The target is a glutaredoxin from an unclassified member of Candidatus Methanoperedenaceae, and the sequence shown may be one domain of it.

Target: MVSVKLYSAQSCPFCAMARNFFKGAGVEFEDIDMSKDPDAAEEMVRKSGKMLIPQIEIGDTIIVGFDEEAIKRELGIDV

Starting binder, a minibinder of 85 residues: SEEEEAERAFPAMVFHEGRPYTFLVRMEGDDLSARRLRPGEEESLDAYIEAFLRRAAGMSSRERSSMWRRVKDVVEEAFLEVLAQ

Co-folded model of the target and the binder:
Amino acid sequence: MVSVKLYSAQSCPFCAMARNFFKGAGVEFEDIDMSKDPDAAEEMVRKSGKMLIPQIEIGDTIIVGFDEEAIKRELGIDV
Amino acid sequence: SEEEEAERAFPAMVFHEGRPYTFLVRMEGDDLSARRLRPGEEESLDAYIEAFLRRAAGMSSRERSSMWRRVKDVVEEAFLEVLAQ
Repeated sequence: MVSVKLYSAQSCPFCAMARNFFKGAGVEFEDIDMSKDPDAAEEMVRKSGKMLIPQIEIGDTIIVGFDEEAIKRELGIDV
Repeated sequence: SEEEEAERAFPAMVFHEGRPYTFLVRMEGDDLSARRLRPGEEESLDAYIEAFLRRAAGMSSRERSSMWRRVKDVVEEAFLEVLAQ
């Protein structure tokens, strides 16, 4: 099984869309809420080099943003 | 047209040096723009988010992906201006 991590915050509509997408698709994920965890935010930027959220780590790949087409491709989900 | 385009806005966020920066993204027809959220506007975010999520639910997955790519571009540009100040 591939790991899925969502780097997210409160008051973030694209983060809410990502959560809804994963729940609707039956994809297990770890929701990393950076609103109260600056160390997690620093780790995200260190890994991806990008500051925009959400960021979605699927295995060794990081997708910056809620790009559904890219996420489906990495998860192998048919469209 | 004498009809005004309804302004549609929603927040987008950047984390820099462990701290969040929130931008208000505006959709005016086919154009997107972003500016930093002003102090006091945090109280309006719930309404913006709720309205945005309703609109997004009516989009196809291709439309949402395309919108995100455009939002990423304008927010990154706006954040570079913040760093320049």

All structures and binding effects described here are computed estimates, and only experiments could confirm them.

## Mutant 1: Phe15Ile/Arg64Gln

This mutant changes a strand residue and a helix residue of the starting design, and its predicted binding is reduced. Phe15 sits against target Ala9, Met34, Ala41 and Ile53. Ile15 keeps Met34 and Ala41 and reaches Met44 and Val45, but gives up Ala9 and Ile53; the backbone hydrogen bond to target Met51 survives. Gln64 still touches target Met17 but loses Arg64's salt bridge with target Glu68. A likely factor is that isoleucine, smaller and without a ring, fills the Phe15 site less well. The starting design remains the best design so far.

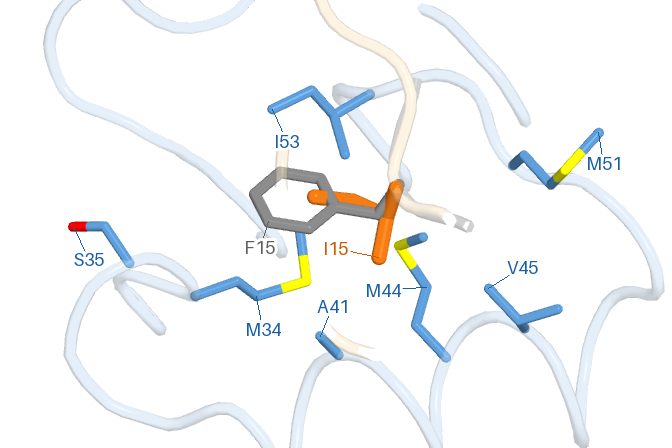
Phe15Ile on the binder, with the old side chain in gray, the new one in orange and target residues, including Met34, Ala41, Met44 and Ile53, in blue. In every panel, a dashed line is a polar contact in that particular model; some don't hold up in repeat predictions, and the text doesn't count them.

## Mutant 2: Pro11Phe/Val14Tyr

Two strand positions receive large aromatic residues, and the mutant is expected to be a much weaker binder. The direct contacts hardly register this: Phe11 still rests on target Pro13, as Pro11 does, and Tyr14 still covers target Met51 and Leu52, as Val14 does. Nearby, binder Met13 loses target Ala9, and binder Ser61 loses its hydrogen bond to target Glu69. Added bulk may strain the fit, but the contacts alone do not explain so large a drop. The starting design is kept.

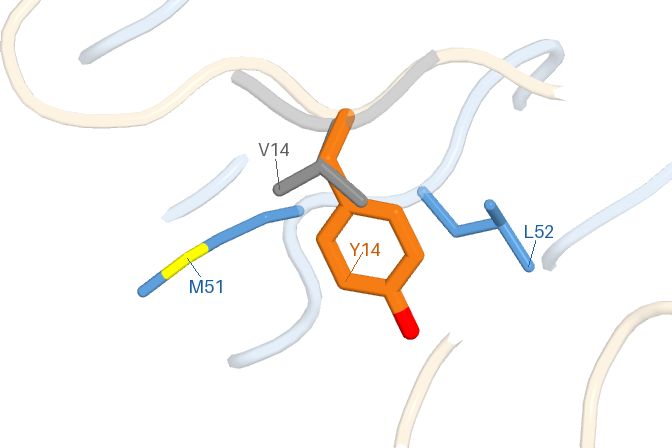
Val14Tyr on the binder, beside target Met51 and Leu52.

## Mutant 3: Val14Leu/Glu17Arg/Ile49Lys

With these three edits, predicted binding is improved, and the mutant becomes the best design so far. Leu14 keeps Val14's contacts with target Met51 and Leu52. In the loop, residue 17 lies only at the edge of target Glu42, where arginine replaces a negative charge with a positive one. On the second helix, Lys49 keeps target Ser11 and Pro13 and adds Cys12, while binder Leu45 gains contact with Ser11. Easing the like charges near Glu42 probably helps, though the three edits cannot be separated.

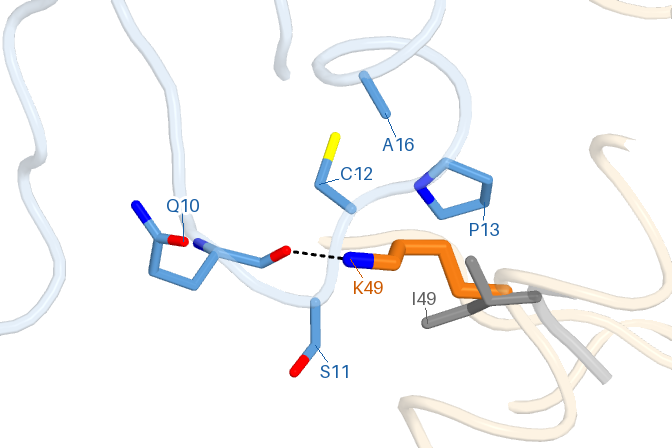
Ile49Lys on the binder, near target Ser11, Cys12 and Pro13.

## Mutant 4: Leu14Phe/Gly18Ile/Asp46Gln

Predicted binding is greatly reduced when these edits are added to mutant 3. The model offers no placement of this binder that can be trusted, so there are no new contacts to interpret. What is at stake is clear from the parent: Leu14 covers target Met51 and Leu52, Gly18 lies loosely beside target Pro38, Ala41 and Glu42, and Asp46 hydrogen-bonds to target Ser11. Glutamine removes the charge of Asp46, which may matter, but blame cannot be divided among the three. Mutant 3 stays the best.

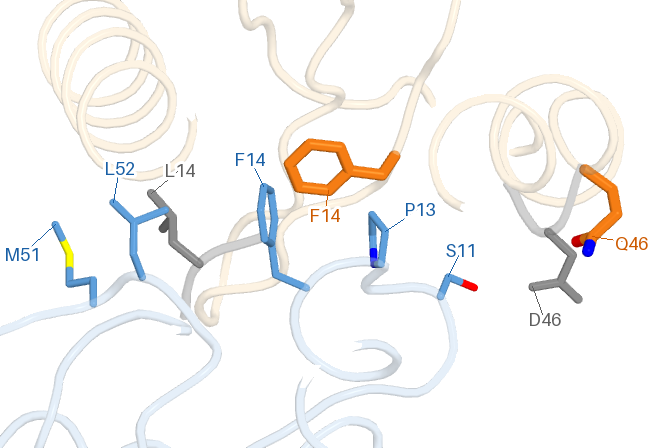
Leu14Phe and Asp46Gln, laid onto the earlier design's pose, with target Ser11, Met51 and Leu52 among the residues drawn.

## Mutant 5: His16Asp/Ala56Met

Here predicted binding is essentially unchanged, and mutant 3 is retained. Asp16 stays against target Met51, just as His16 does, and Met56 stays against target Met17, just as Ala56 does. With the same neighbors on both sides of the comparison, the flat result is unsurprising. It suggests that the two positions tolerate these changes together, although two opposing effects could also cancel.

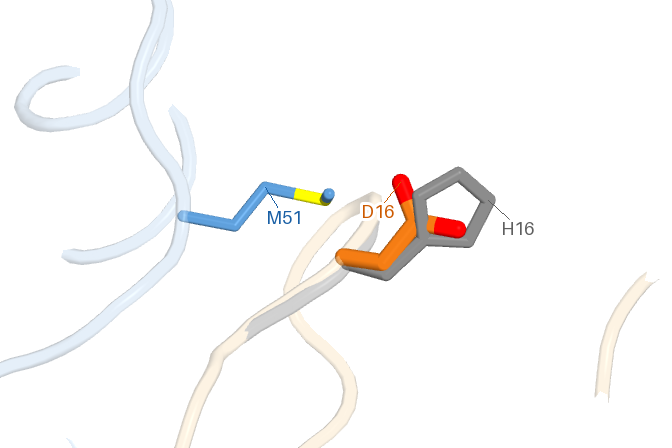
His16Asp on the binder, beside target Met51.

## Mutant 6: Pro11Ile/Glu76Asp

This pair is expected to make a weaker binder, so mutant 3 carries on. Ile11 still meets target Pro13. Asp76, one carbon shorter than glutamate, no longer holds a steady contact with target Leu52, probably because it cannot reach. The second helix loosens as well: binder Leu45 and Lys49 both leave target Ser11, and binder Leu53 leaves Pro13. Which edit causes this loosening cannot be told.

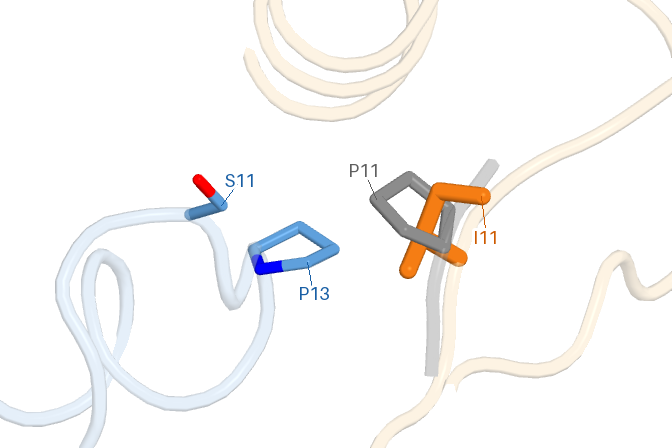
Pro11Ile on the binder, near target Ser11 and Pro13.

## Mutant 7: Lys49Arg/Leu53His

Both edits fall on the second helix, and predicted binding is reduced. Arg49 keeps the positive charge but touches only target Ser11, where Lys49 also reaches Cys12 and Pro13. Leu53 rests on target Pro13, Ala16 and Met17; His53 only grazes the first two and loses Met17. Binder Ser65 gains hydrogen bonds to target Asp67 and the backbone of Glu69, without rescuing the prediction. A polar histidine is probably a poor match for this largely oily patch. Mutant 3 remains in place.

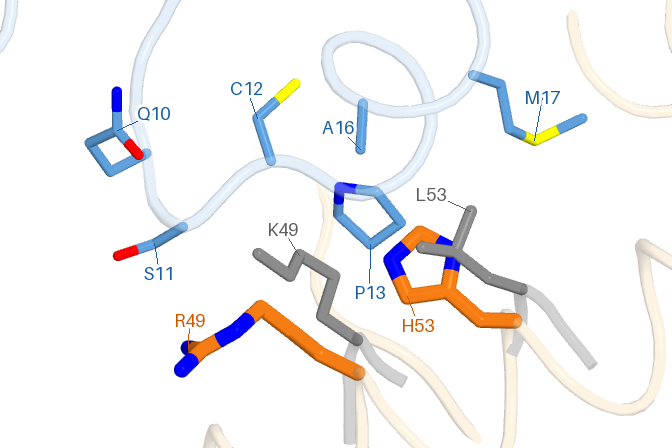
Lys49Arg and Leu53His on the binder, with target Ser11, Cys12, Pro13, Ala16 and Met17 among the residues drawn.

## Mutant 8: Phe52Trp/Val75Leu

Two oily residues give way to larger oily ones, and the mutant is expected to be a weaker binder than mutant 3, which is kept. Trp52 retains Phe52's contacts with target Pro13 and Phe14 and even adds Met17. Leu75 keeps Val75's contact with target Leu52. The only recorded loss is binder Leu53's contact with Pro13. Extra size may crowd the helices, but the contacts give little direct evidence for it.

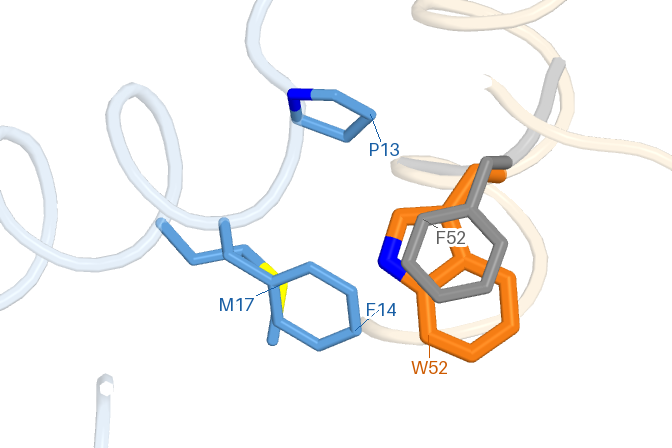
Phe52Trp on the binder, near target Pro13, Phe14 and Met17.

## Mutant 9: Arg17Glu/Lys49Trp

Predicted binding falls sharply with this pair, and mutant 3 is still the best design so far. Glu17 restores a negative charge at the edge of target Glu42, where repulsion is a plausible cost. Trp49 keeps target Pro13 and adds Ala16 but loses Ser11 and Cys12. Binder Leu45 also leaves Ser11, and binder Glu76 leaves Leu52. New contacts on the third helix, including a salt bridge from binder Arg69 to target Asp67, do not make up for this.

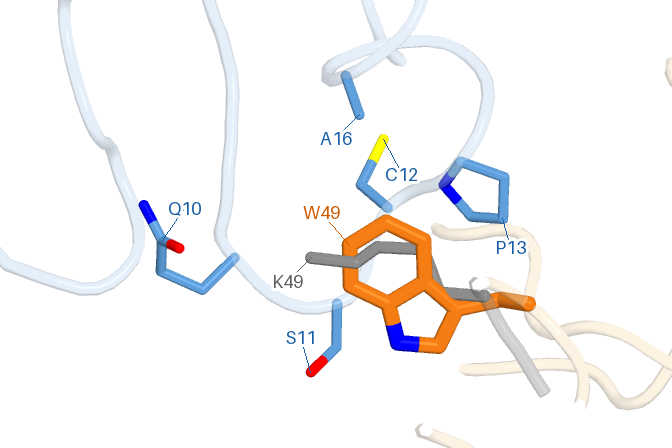
Lys49Trp on the binder, near target Ser11, Cys12, Pro13 and Ala16.

## Mutant 10: Lys49Glu/Ala56Gly

Reversing the charge at position 49 and trimming position 56 gives a mutant with reduced predicted binding. Glu49 forms a side-chain hydrogen bond to the backbone of target Cys12 and keeps Pro13, but loses Ser11. Gly56 barely meets target Met17, which Ala56 covers, and binder Leu53 loses Pro13. Glycine has no side chain to offer Met17, a probable part of the cost. Mutant 3 goes forward again.

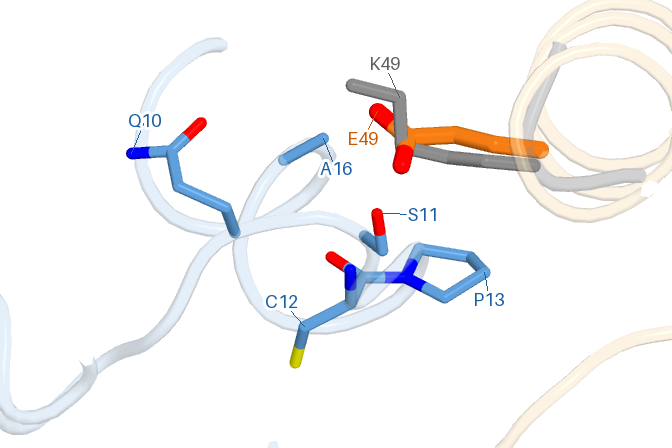
Lys49Glu on the binder, near target Ser11, Cys12 and Pro13.

## Mutant 11: Met13Ala/Leu53Thr

This mutant is expected to be a far weaker binder, and it does not displace mutant 3. Met13 reaches target Ala9, Cys12 and Ile53. Ala13 keeps Ile53 and its backbone hydrogen bond, and picks up Pro13, but loses the other two. Thr53 merely brushes target Met17, losing Leu53's contacts with Pro13 and Ala16. The whole binder shifts, and binder Leu14 leaves Leu52. Both replacements are smaller, so the interface is probably underfilled.

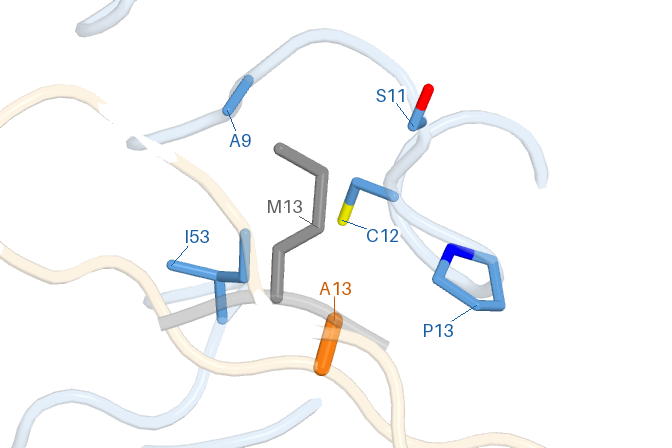
Met13Ala on the binder, with target Ala9, Cys12, Pro13 and Ile53 among the residues drawn.

## Mutant 12: Phe10Tyr/Phe15Met

Predicted binding is greatly reduced once these two strand phenylalanines are replaced, so mutant 3 holds its place. Tyr10 has no steady contact with the target, whereas Phe10 rests on target Phe14. Met15 keeps target Met34, Ala41 and Ile53 and gains Met44, but loses Ala9; its backbone hydrogen bond to Met51 persists. As with Ile15 earlier, the ring at position 15 is gone, which may be costly. New hydrogen bonds from binder Ser61 and Ser65 do not compensate.

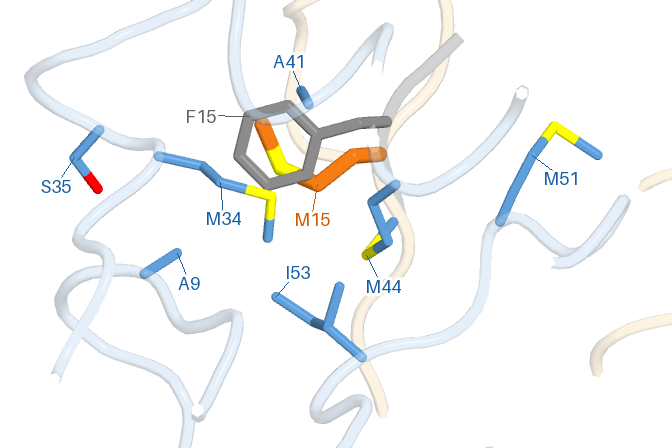
Phe15Met on the binder, with target Ala9, Met34, Ala41, Met44 and Ile53 among the residues drawn.

## Mutant 13: Met13Ile/Trp68Phe

The prediction improves with this pair, and the mutant replaces mutant 3 as the best design so far. Ile13 keeps target Cys12 and Ile53, along with the backbone hydrogen bond to Ile53, but loses Ala9. Phe68 keeps Trp68's contacts with target Phe14, Leu52, Ile53, Val64 and Gly65, giving up only Pro54. Binder Met67 gains Phe14, while binder Ser61 loses its hydrogen bond to Glu69. Phenylalanine may suit the site by staying aromatic with less bulk, though the two edits are not tested apart.

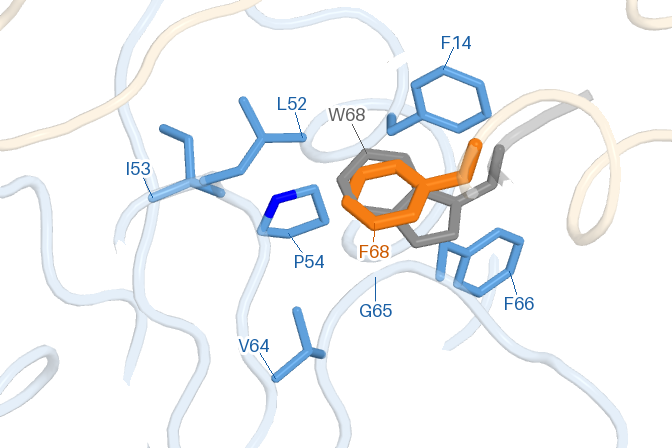
Trp68Phe on the binder, with target Phe14, Leu52, Pro54, Val64 and Gly65 among the residues drawn.

## Mutant 14: Pro11Tyr/Arg64Tyr/Phe68Ile

Built on mutant 13, this triple change is expected to bind far more weakly. Tyr11 gains contact with target Ser11 and a side-chain hydrogen bond to its backbone, while keeping Pro13. Tyr64 trades the salt bridge with target Glu68 for contacts with Phe14 and Phe66, and keeps Met17. Ile68, however, retains only Phe14 and Gly65 of Phe68's five neighbors. Binder Leu45, Asp46 and Lys49 all lose Ser11. Losing the ring at position 68 probably contributes. Mutant 13 stays the best.

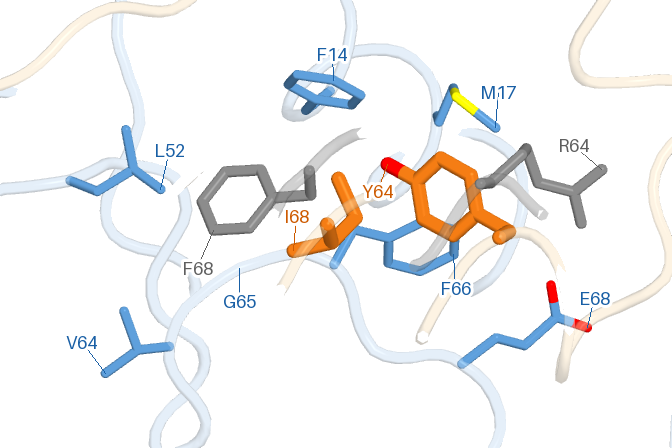
Phe68Ile and Arg64Tyr on the binder, with target Phe14, Met17, Leu52, Val64 and Phe66 among the residues drawn.

## Mutant 15: Gly18Ile/Asp46Asn

Predicted binding drops steeply with these two edits, leaving mutant 13 as the best. Ile18 settles against target Pro38, which Gly18 only skirts. Asn46 loses the hydrogen bond that Asp46 makes to target Ser11 and finds no steady replacement. Binder Leu14 also leaves Leu52, and binder Phe15 leaves Ala9. Asparagine is nearly the size of aspartate but uncharged, so the missing charge may be part of the problem.

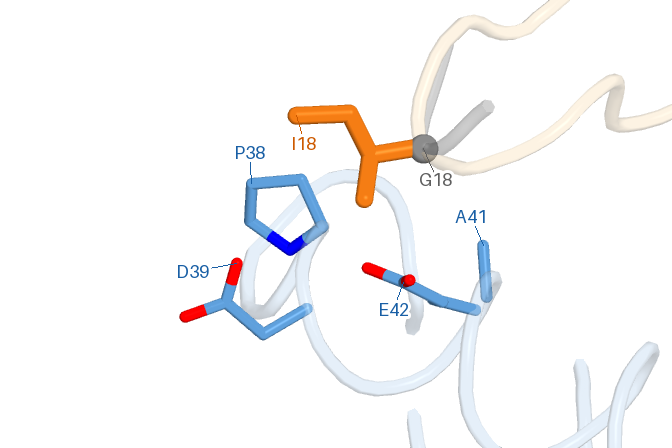
Gly18Ile on the binder, near target Pro38, Ala41 and Glu42.

## Mutant 16: Arg64Gln/Ser65Ala

Added to mutant 13, these neighboring helix edits improve predicted binding, and the mutant becomes the new best. Gln64 keeps target Met17 but gives up Arg64's salt bridge with Glu68. Ala65 rests on target Asp67, where Ser65 has only loose contacts. Binder Ser61 regains a hydrogen bond to Glu69, while binder Phe52 loses Met17. The contacts do not clearly explain the gain; at most, they suggest that the salt bridge is dispensable in this setting.

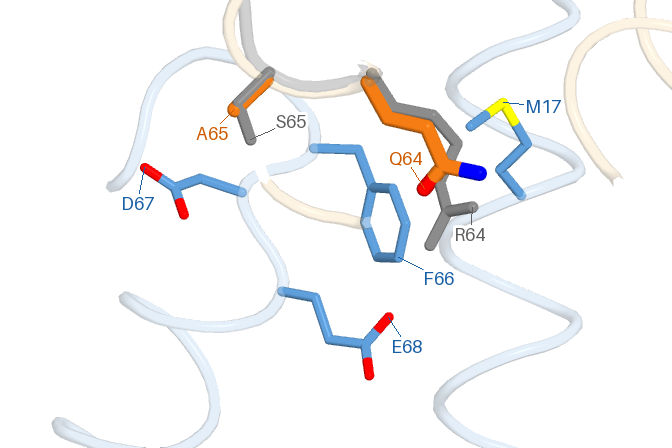
Arg64Gln and Ser65Ala on the binder, near target Met17, Phe66, Asp67 and Glu68.

## The final design and what this target wants

The best design overall is mutant 16, which is expected to be a far stronger binder than the starting design. It carries Met13Ile, Val14Leu, Glu17Arg, Ile49Lys, Arg64Gln, Ser65Ala and Trp68Phe.

Final binder: SEEEEAERAFPAILFHRGRPYTFLVRMEGDDLSARRLRPGEEESLDAYKEAFLRRAAGMSSREQASMFRRVKDVVEEAFLEVLAQ

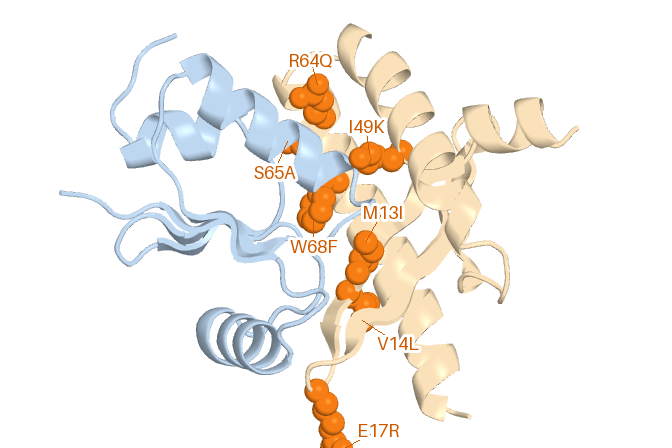
The whole final complex, with the target in pale blue, the binder in pale orange and the side chains that differ from the start as orange spheres.

The predictions favor an oily strand laid along target Ala9, Cys12 and Met51 to Ile53. Position 13 wants a sizable oily residue: isoleucine appears in an improved design, alanine in a much weaker one. Position 14 favors leucine, while the mutants with aromatic residues there fare badly. Position 15 favors phenylalanine over isoleucine or methionine. Proline is best left at position 11, since all three mutants that replace it are predicted to be weaker.

On the second helix, leucine at position 53 suits target Pro13, Ala16 and Met17 better than polar histidine or threonine. Lysine is the favored choice at position 49, ahead of arginine, glutamate and tryptophan. Aspartate at position 46 seems worth keeping for its hydrogen bond to Ser11, and glycine at position 18 is best left alone, although these two were only ever changed together. On the third helix, position 68 wants an aromatic residue, with phenylalanine preferred to tryptophan and isoleucine a poor substitute.

Charge matters at the edges: the predictions favor a positive residue at position 17, near target Glu42. What to avoid is extra bulk where the fit is already close, and small or polar replacements in the oily core. Because every mutant combines edits, these are leanings for each position, not isolated effects.